Client: How does the starting nanobody sit on its target, a four-helix bundle protein from Verrucomicrobiae?

Target: MEEREPTYDLEERTFQFALAVRLCISKFQWTKTQWSDCDQLLRSSGSVAANYIEANNAVSKPDFLFRIRIAKKEASESKLWLRLLGETSENESTQAALSVLFKESDELTRILATILRNSK

Nanobody: EVQLVESGGGVVQPGGSLRLSCAASGSVSNIFAMAWYRQAPGKQRELVALIFSVGLAGSADSVKGRFTISRVNAKDTVYLQMNSLRPEDTALYYCYMIQLPRRSTPDYWGQGTLVTVSS

Here is the predicted structure of the unmutated complex.
């Protein structure tokens, strides 16, 4: 099995993250105390992808870095909501899906942080 | 109805490799995710790896870097490539499928395939 990461794969990767979040939320049942966390996760996960697309279309380096910084913030925030949903869920399949999404959000946060460091 | 059939289990020496496969048949549609779980004697069942229908995949920390889940796009088959096997990996490995839509459509489990890692 081969893994490839062409230059624009992160745009697709952030889209796939946001999509997986939406499918996860639509698949499982959530308690009333979880509803706000689901809404926040939908917003933050979508914002990661949206801000990365904006970064790819930036008109200047400061504009690019601004968008990457927002995307990183939203990826980090997604980790919070995923952890809260995971800690408050008892269903085994729900926990499994949330765990994989949490790890991806953490990895996206680290990737975006690296982009910021390398652009200094 | 969906049926999941695992294969590829067996006895292997420490450090060896195995590739498990899980074929889904029947009225397979709207897959959300497929996963591998394992259960060792006297232990609780635990997630090994999961792949979403959209391609995002991950594995448990206990097998990170050693086990890789994959799916063939044109087939309803998932694989678990198991490298650098340890005695602690000895368990019954189950395939698991989660379908959409969200309502009470049942999830499906395979019958399991045994992996034994011993010298």
């Amino acid at each position: 099995m081969e893994e490839r990461e062409p230059t624009y794969d992160l745009e697709e990767r952030t889209f796939q993250f946001a999509l997986a979040v939406r499918l996860c939320i639509s698949k499982f049942q959530w308690t009333k105390t979880q509803w706000s966390d689901c809404d926040q996760l939908l917003r933050s996960s979508g914002s990661v992808a949206a801000n990365y697309i904006e970064a790819n279309n930036a008109v200047s380096k400061p504009d690019f870095l601004f968008r990457i910084r927002i995307a990183k913030k939203e990826a980090s925030e997604s980790k919070l909501w995923l952890r809260l949903l995971g800690e408050t869920s008892e269903n085994e399949s729900t926990q499994a899906a949330l765990s994989v999404l949490f790890k991806e959000s953490d990895e996206l946060t680290r990737i975006l942080a690296t982009i910021l460091r390398n652009s200094k | 109805e969906v049926q999941l059939v695992e294969s590829g289990g067996g006895v292997v020496q420490p450090g060896g490799s195995l590739r498990l496969s899980c074929a889904a048949s029947g009225s397979v549609s709207n897959i959300f995710a497929m996963a591998w779980y394992r259960q060792a004697p006297g232990k609780q069942r635990e997630l090994v790896a999961l792949i979403f229908s959209v391609g995002l995949a991950g594995s448990a920390d206990s097998v990170k870097g050693r086990f890789t889940i994959s799916r063939v796009n044109a087939k309803d088959t998932v694989y678990l490539q198991m490298n650098s096997l340890r005695p602690e990996d000895t368990a019954l490995y189950y395939c698991y499928m989660i379908q959409l839509p969200r309502r009470s459509t049942p999830d499906y489990w395979g019958q399991g395939t045994l992996v034994t890692v011993s010298s």

Consultant: It lies against two helical stretches. Numbering each chain sequentially, binder Phe52 in CDR2 packs on target Ala20, Ala97, Val100 and Leu101, while Phe32 in CDR1 covers target Leu23, Cys24, Lys27, Phe28 and Ala97. CDR3 meets target Lys27 and Ser93, and framework Arg45 and Asp61 form salt bridges with target Glu92 and Lys103. All structures and binding effects here come from computation, not experiment.

Client: What does the first step, F52N+R102Q, do?

Consultant: The modelled interface deteriorates sharply, with no reliable pose. Binder Phe52 covered a hydrophobic patch that small, polar asparagine probably suits poorly. Arg102 in CDR3 only grazed target Ser26 and Lys27, though the two substitutions cannot be separated. The starting design remains the incumbent, the best so far.

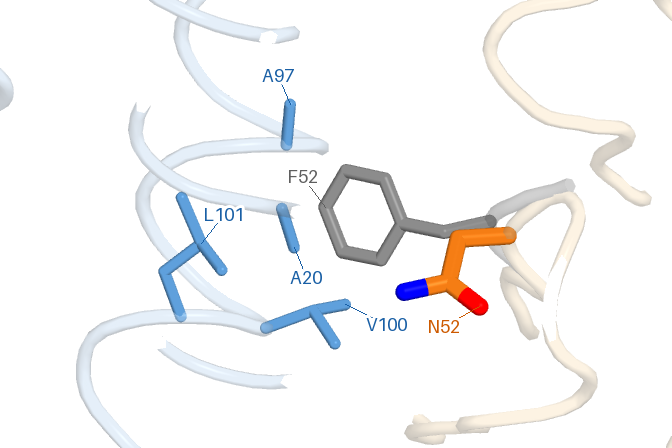
F52N overlaid on the earlier pose, with the old side chain gray, the new one orange, and target Ala20, Ala97, Val100 and Leu101 blue. Each close-up shows one of several predicted models, with close polar atoms joined by dashes; a bond that most other predictions lack is treated as absent in the text.

Client: And L50R+F52V+V54P, all in CDR2?

Consultant: These bring a severe deterioration, and the model cannot place the binder. Leu50 lay on target Ala96 and Val100, and Val54 on target Leu19. Adding charge, shrinking Phe52 and constraining the loop with proline could each spoil this greasy contact.

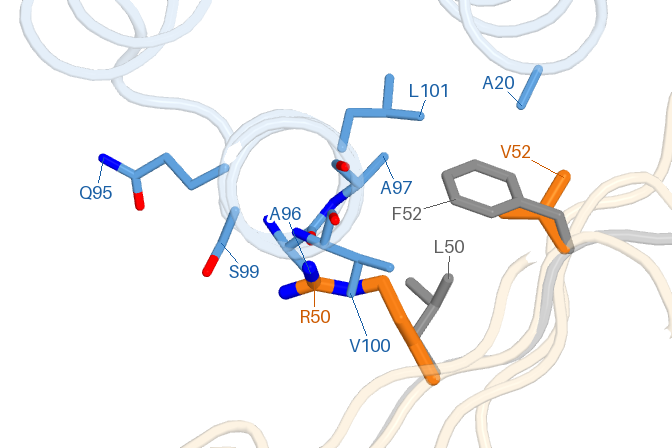
L50R and F52V overlaid on the earlier pose, near target Ala20, Ala96, Ala97 and Val100.

Client: What about F32L+F52V+V54Q?

Consultant: Again the modelled interface deteriorates badly, leaving no dependable pose. Two aromatic contacts shrink while the binder's contact with target Leu19 turns polar. Every variant lacking Phe52 so far has lost its pose, which suggests the ring matters without proving it.

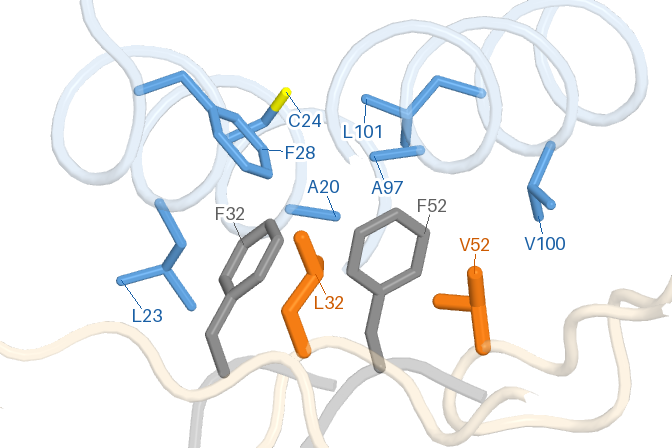
F32L and F52V beside target Ala20, Leu23, Phe28 and Val100.

Client: How does D107T fare?

Consultant: It causes a large deterioration in the modelled interface. In CDR3, Asp107 brushed target Lys27 and Ser93; threonine brushes only Ser93, and binder Ile98 stops packing on Lys27. The negative charge may help hold that lysine near the loop.

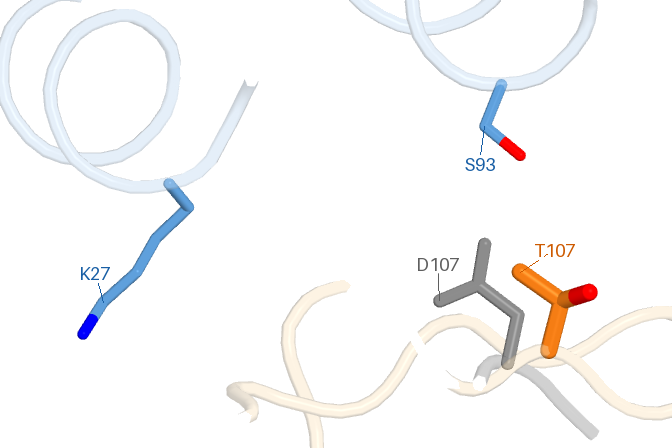
D107T with target Lys27 and Ser93.

Client: Next, S53Y+L100E+R102W?

Consultant: The modelled interface deteriorates steeply, and no trustworthy pose emerges. Binder Ser53 had no steady contact, Leu100 packed on target Lys27, and Arg102 was peripheral. Glutamate might complement a lysine, but it arrives with two bulky rings, so the cause is unclear. The incumbent is still the starting design.

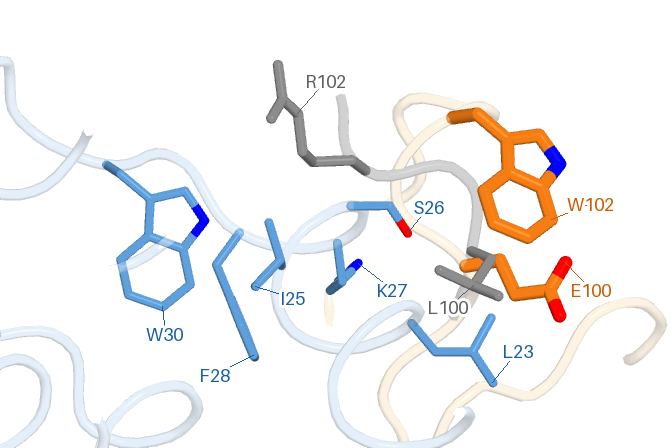
L100E and R102W overlaid on the earlier pose, near target Leu23, Ser26 and Lys27.

Client: What happens with L56V+Y96K+L100R?

Consultant: The modelled interface improves, making this the incumbent. In CDR2, Leu56 packed on target Glu104; valine adds Gln16 and Ala20, and neighbouring Val54 gains target Ala20 and Leu23. In CDR3, Lys96 keeps tyrosine's hydrogen bond to target Ser93 without its packing, and Arg100 only skims Lys27.

There are costs: binder Ser59 loses a backbone hydrogen bond to target Lys103, and binder Lys64 nears the like-charged target Arg110. Closer CDR2 seating may outweigh them, but no substitution can be credited alone.

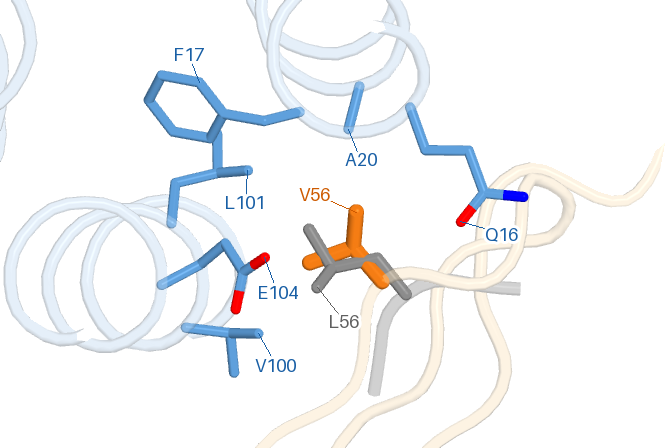
L56V among target Gln16, Ala20 and Glu104.

Client: And L50K on that design?

Consultant: A drastic deterioration follows, with no credible pose. Leucine covered target Ala96 and Val100, which offer no partner for a charge. Burying lysine there is probably costly, as arginine may have been earlier.

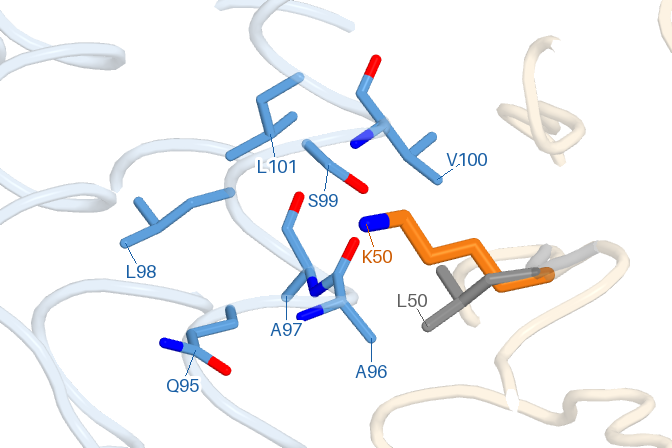
L50K overlaid on the earlier pose, facing target Ala96 and Val100.

Client: What comes of F32G+F52L?

Consultant: The modelled interface deteriorates heavily, and the binder's placement becomes uncertain. Glycine removes the side chain that faced target Leu23 and Lys27, while leucine offers less surface to Val100 and Leu101. Either could leave a gap.

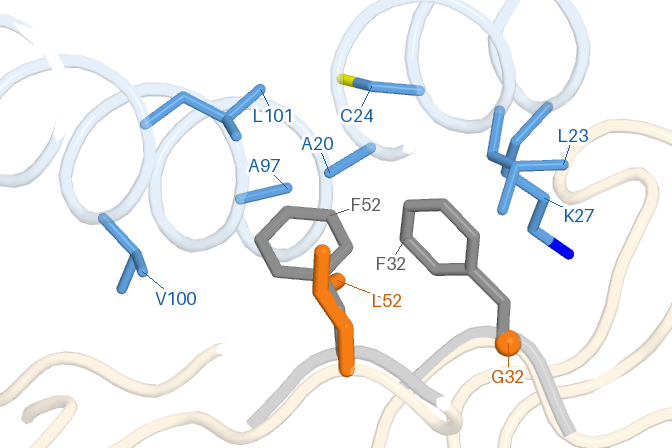
F32G and F52L overlaid on the earlier pose, near target Leu23, Lys27, Val100 and Leu101.

Client: How about P101I in CDR3?

Consultant: This improves the modelled interface and joins the incumbent. Proline packed on target Lys27, whereas isoleucine makes only glancing contact, so packing does not explain the gain. Releasing proline's backbone constraint might let the loop settle better.

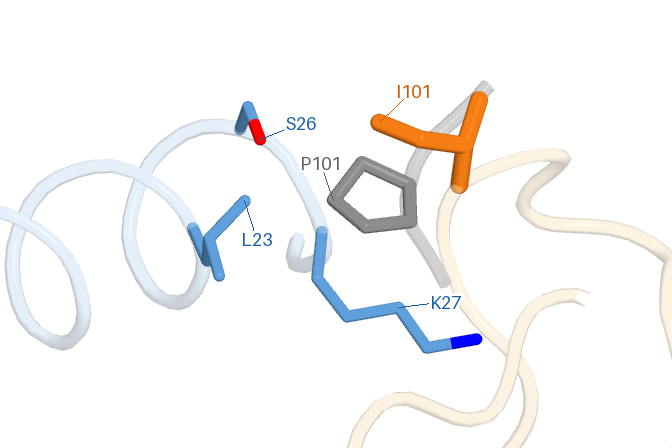
P101I near target Leu23, Ser26 and Lys27.

Client: And I98L+I101P, which restores that proline?

Consultant: The modelled interface holds about level, so the incumbent keeps both isoleucines. Binder Ile98 was only grazing target Lys27 and Ser93; leucine packs on Lys27 and Phe28, and proline on Ser26 and Lys27. Binder Asp107 trades a hydrogen bond with Ser93 for a salt bridge with Lys27. These gains may offset the proline's return.

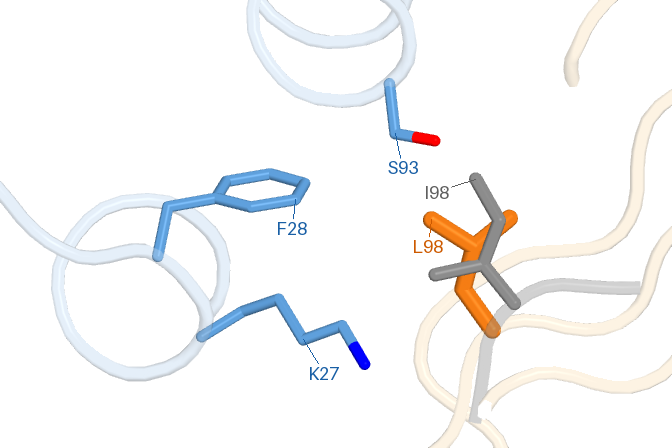
I98L with target Lys27, Phe28 and Ser93.

Client: What does G58W do in CDR2?

Consultant: It makes the modelled interface deteriorate markedly. Tryptophan packs on target Val100 and Lys103, which glycine hardly reached, but binder Leu50, Val54 and Val56 lose target Ala96, Leu23 and Ala20 respectively. The ring seems to prop the loop away from the helices.

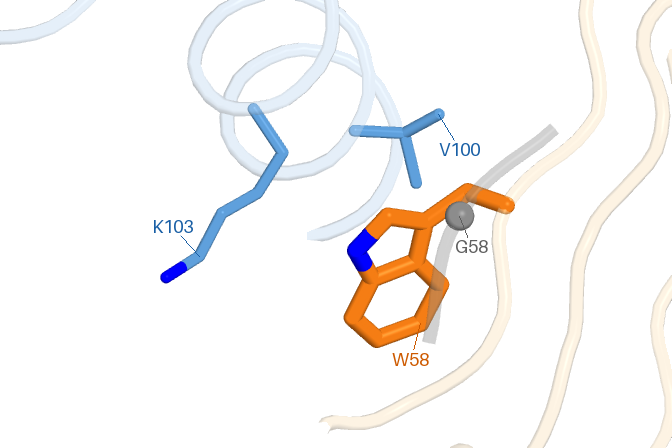
G58W against target Val100 and Lys103.

Client: And G55V, in the same loop?

Consultant: Here the modelled interface deteriorates greatly. Glycine had no steady contact, while valine reaches target Tyr8 and Gln16. Binder Ser59 and Ile98 regain their contacts with target Lys103 and Lys27, but Val54 leaves Leu23. The contacts hardly explain so large a loss; perhaps the turn needs glycine's flexibility.

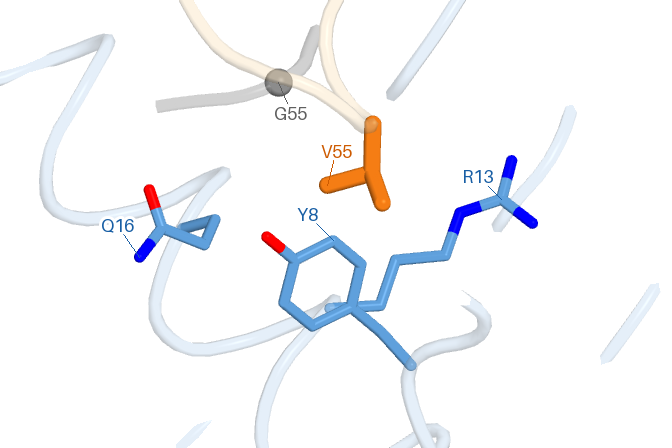
G55V near target Tyr8, Arg13 and Gln16, with the old binder overlaid on the new pose.

Client: What about L50I?

Consultant: The deterioration is severe, and the model finds no convincing pose. Isoleucine is as hydrophobic as leucine but branches nearer the backbone. The fit against target Ala96 and Val100 therefore appears to depend on shape as well as greasiness.

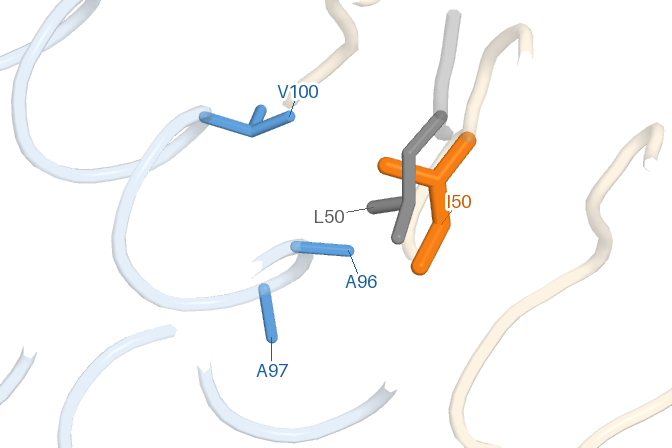
L50I beside target Ala96, Ala97 and Val100.

Client: How does F32L+K96T turn out?

Consultant: The modelled interface improves, and both substitutions enter the incumbent. Binder Leu32 keeps target Leu23 and Lys27 but gives up Cys24, Phe28 and Ala97. Thr96 drops the hydrogen bond to target Ser93, and Val54 slips off Leu23. Meanwhile binder Ile98 packs on target Lys27 and Phe28, perhaps using the freed space. Neither substitution is isolated, but leucine is tolerated at 32, casting suspicion on its earlier companions, F52V and V54Q.

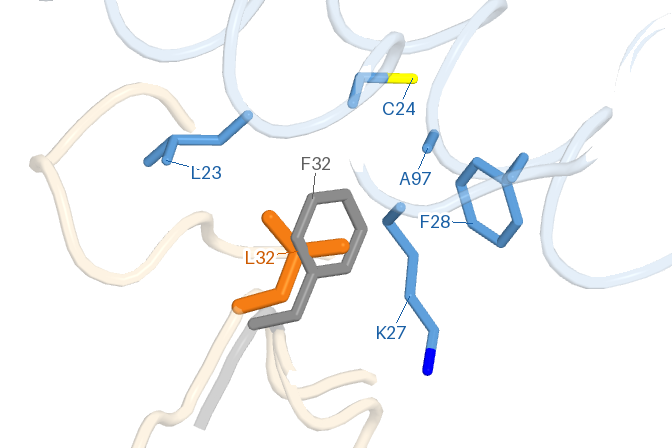
F32L among target Leu23, Cys24, Lys27, Phe28 and Ala97.

Client: And L32S+I98L?

Consultant: A large deterioration of the modelled interface results. Serine scarcely reaches target Leu23 and Lys27. Binder Leu98 keeps Lys27 and Phe28 but loses Ser93, as does Asp107. CDR2 gains packing on target Leu23, Cys24 and Ala97 without compensating. Since I98L appeared in a neutral step, losing hydrophobic bulk at 32 is the likelier cause.

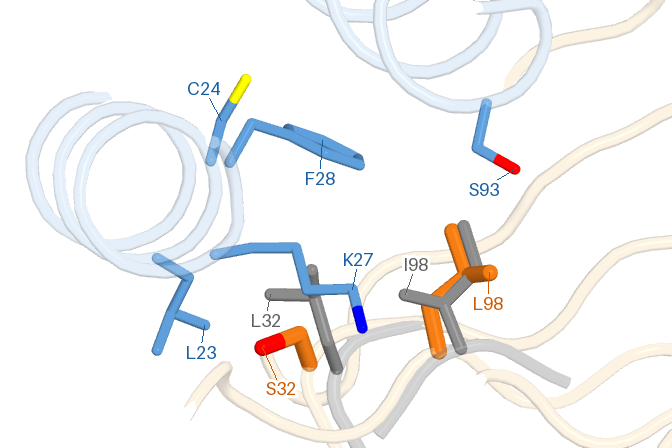
L32S and I98L near target Leu23, Lys27, Phe28 and Ser93.

Client: What follows from A57G+R102T?

Consultant: The modelled interface deteriorates strongly, so the incumbent stands. In CDR2, glycine brushes target Val100 just as alanine did, and Leu50 gains target Ala97. Thr102 loses arginine's faint contact with target Ser26 and Lys27. Such small contact changes leave the result unexplained.

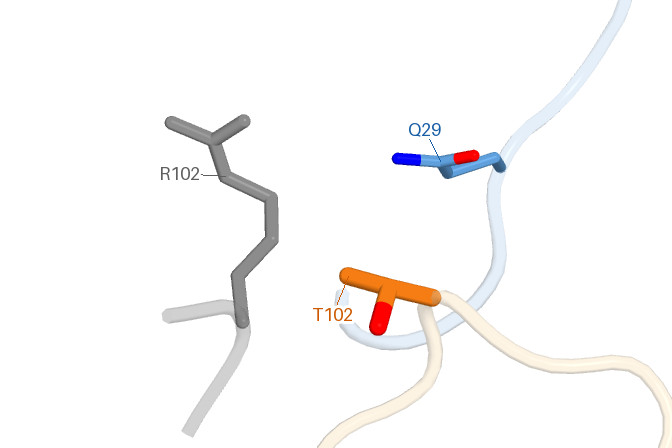
R102T near target Gln29, with the old binder overlaid on the new pose.

Client: Which design is best overall?

Consultant: The one carrying F32L+L56V+Y96T+L100R+P101I, whose modelled interface is confidently placed and greatly improved over the start.

Final nanobody: EVQLVESGGGVVQPGGSLRLSCAASGSVSNILAMAWYRQAPGKQRELVALIFSVGVAGSADSVKGRFTISRVNAKDTVYLQMNSLRPEDTALYYCTMIQRIRRSTPDYWGQGTLVTVSS

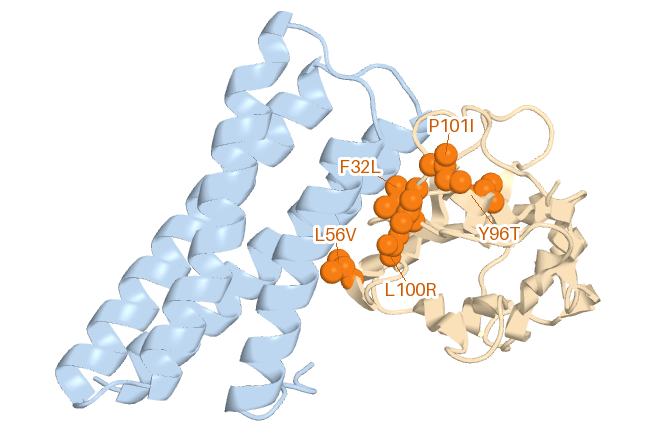
The final complex, with the target pale blue, the binder pale orange and the changed side chains as orange spheres.

Client: So what does this target want from a binder?

Consultant: The predictions favor a closely fitted hydrophobic core. Binder Phe52 covers target Ala20, Ala97, Val100 and Leu101, with Leu50 on Ala96 and Val100. Compact valines at binder 54 and 56 extend it toward target Gln16, Leu19 and Glu104. Medium-sized hydrophobic residues at binder 32 and 98 cover target Leu23, Lys27 and Phe28.

Around that core, the favored design has backbone hydrogen bonds from binder Gln99 and Ile101 to target Lys27, a hydrogen bond from binder Asp107 to target Ser93, and the framework salt bridges to target Glu92 and Lys103.

On the binder, the predictions disfavor lysine or isoleucine at 50, threonine at 107, and filling the glycines at 55 and 58 with bulkier residues. Replacing Phe52 or Arg102, or making 32 very small, also looks risky, although those substitutions only appear in combinations.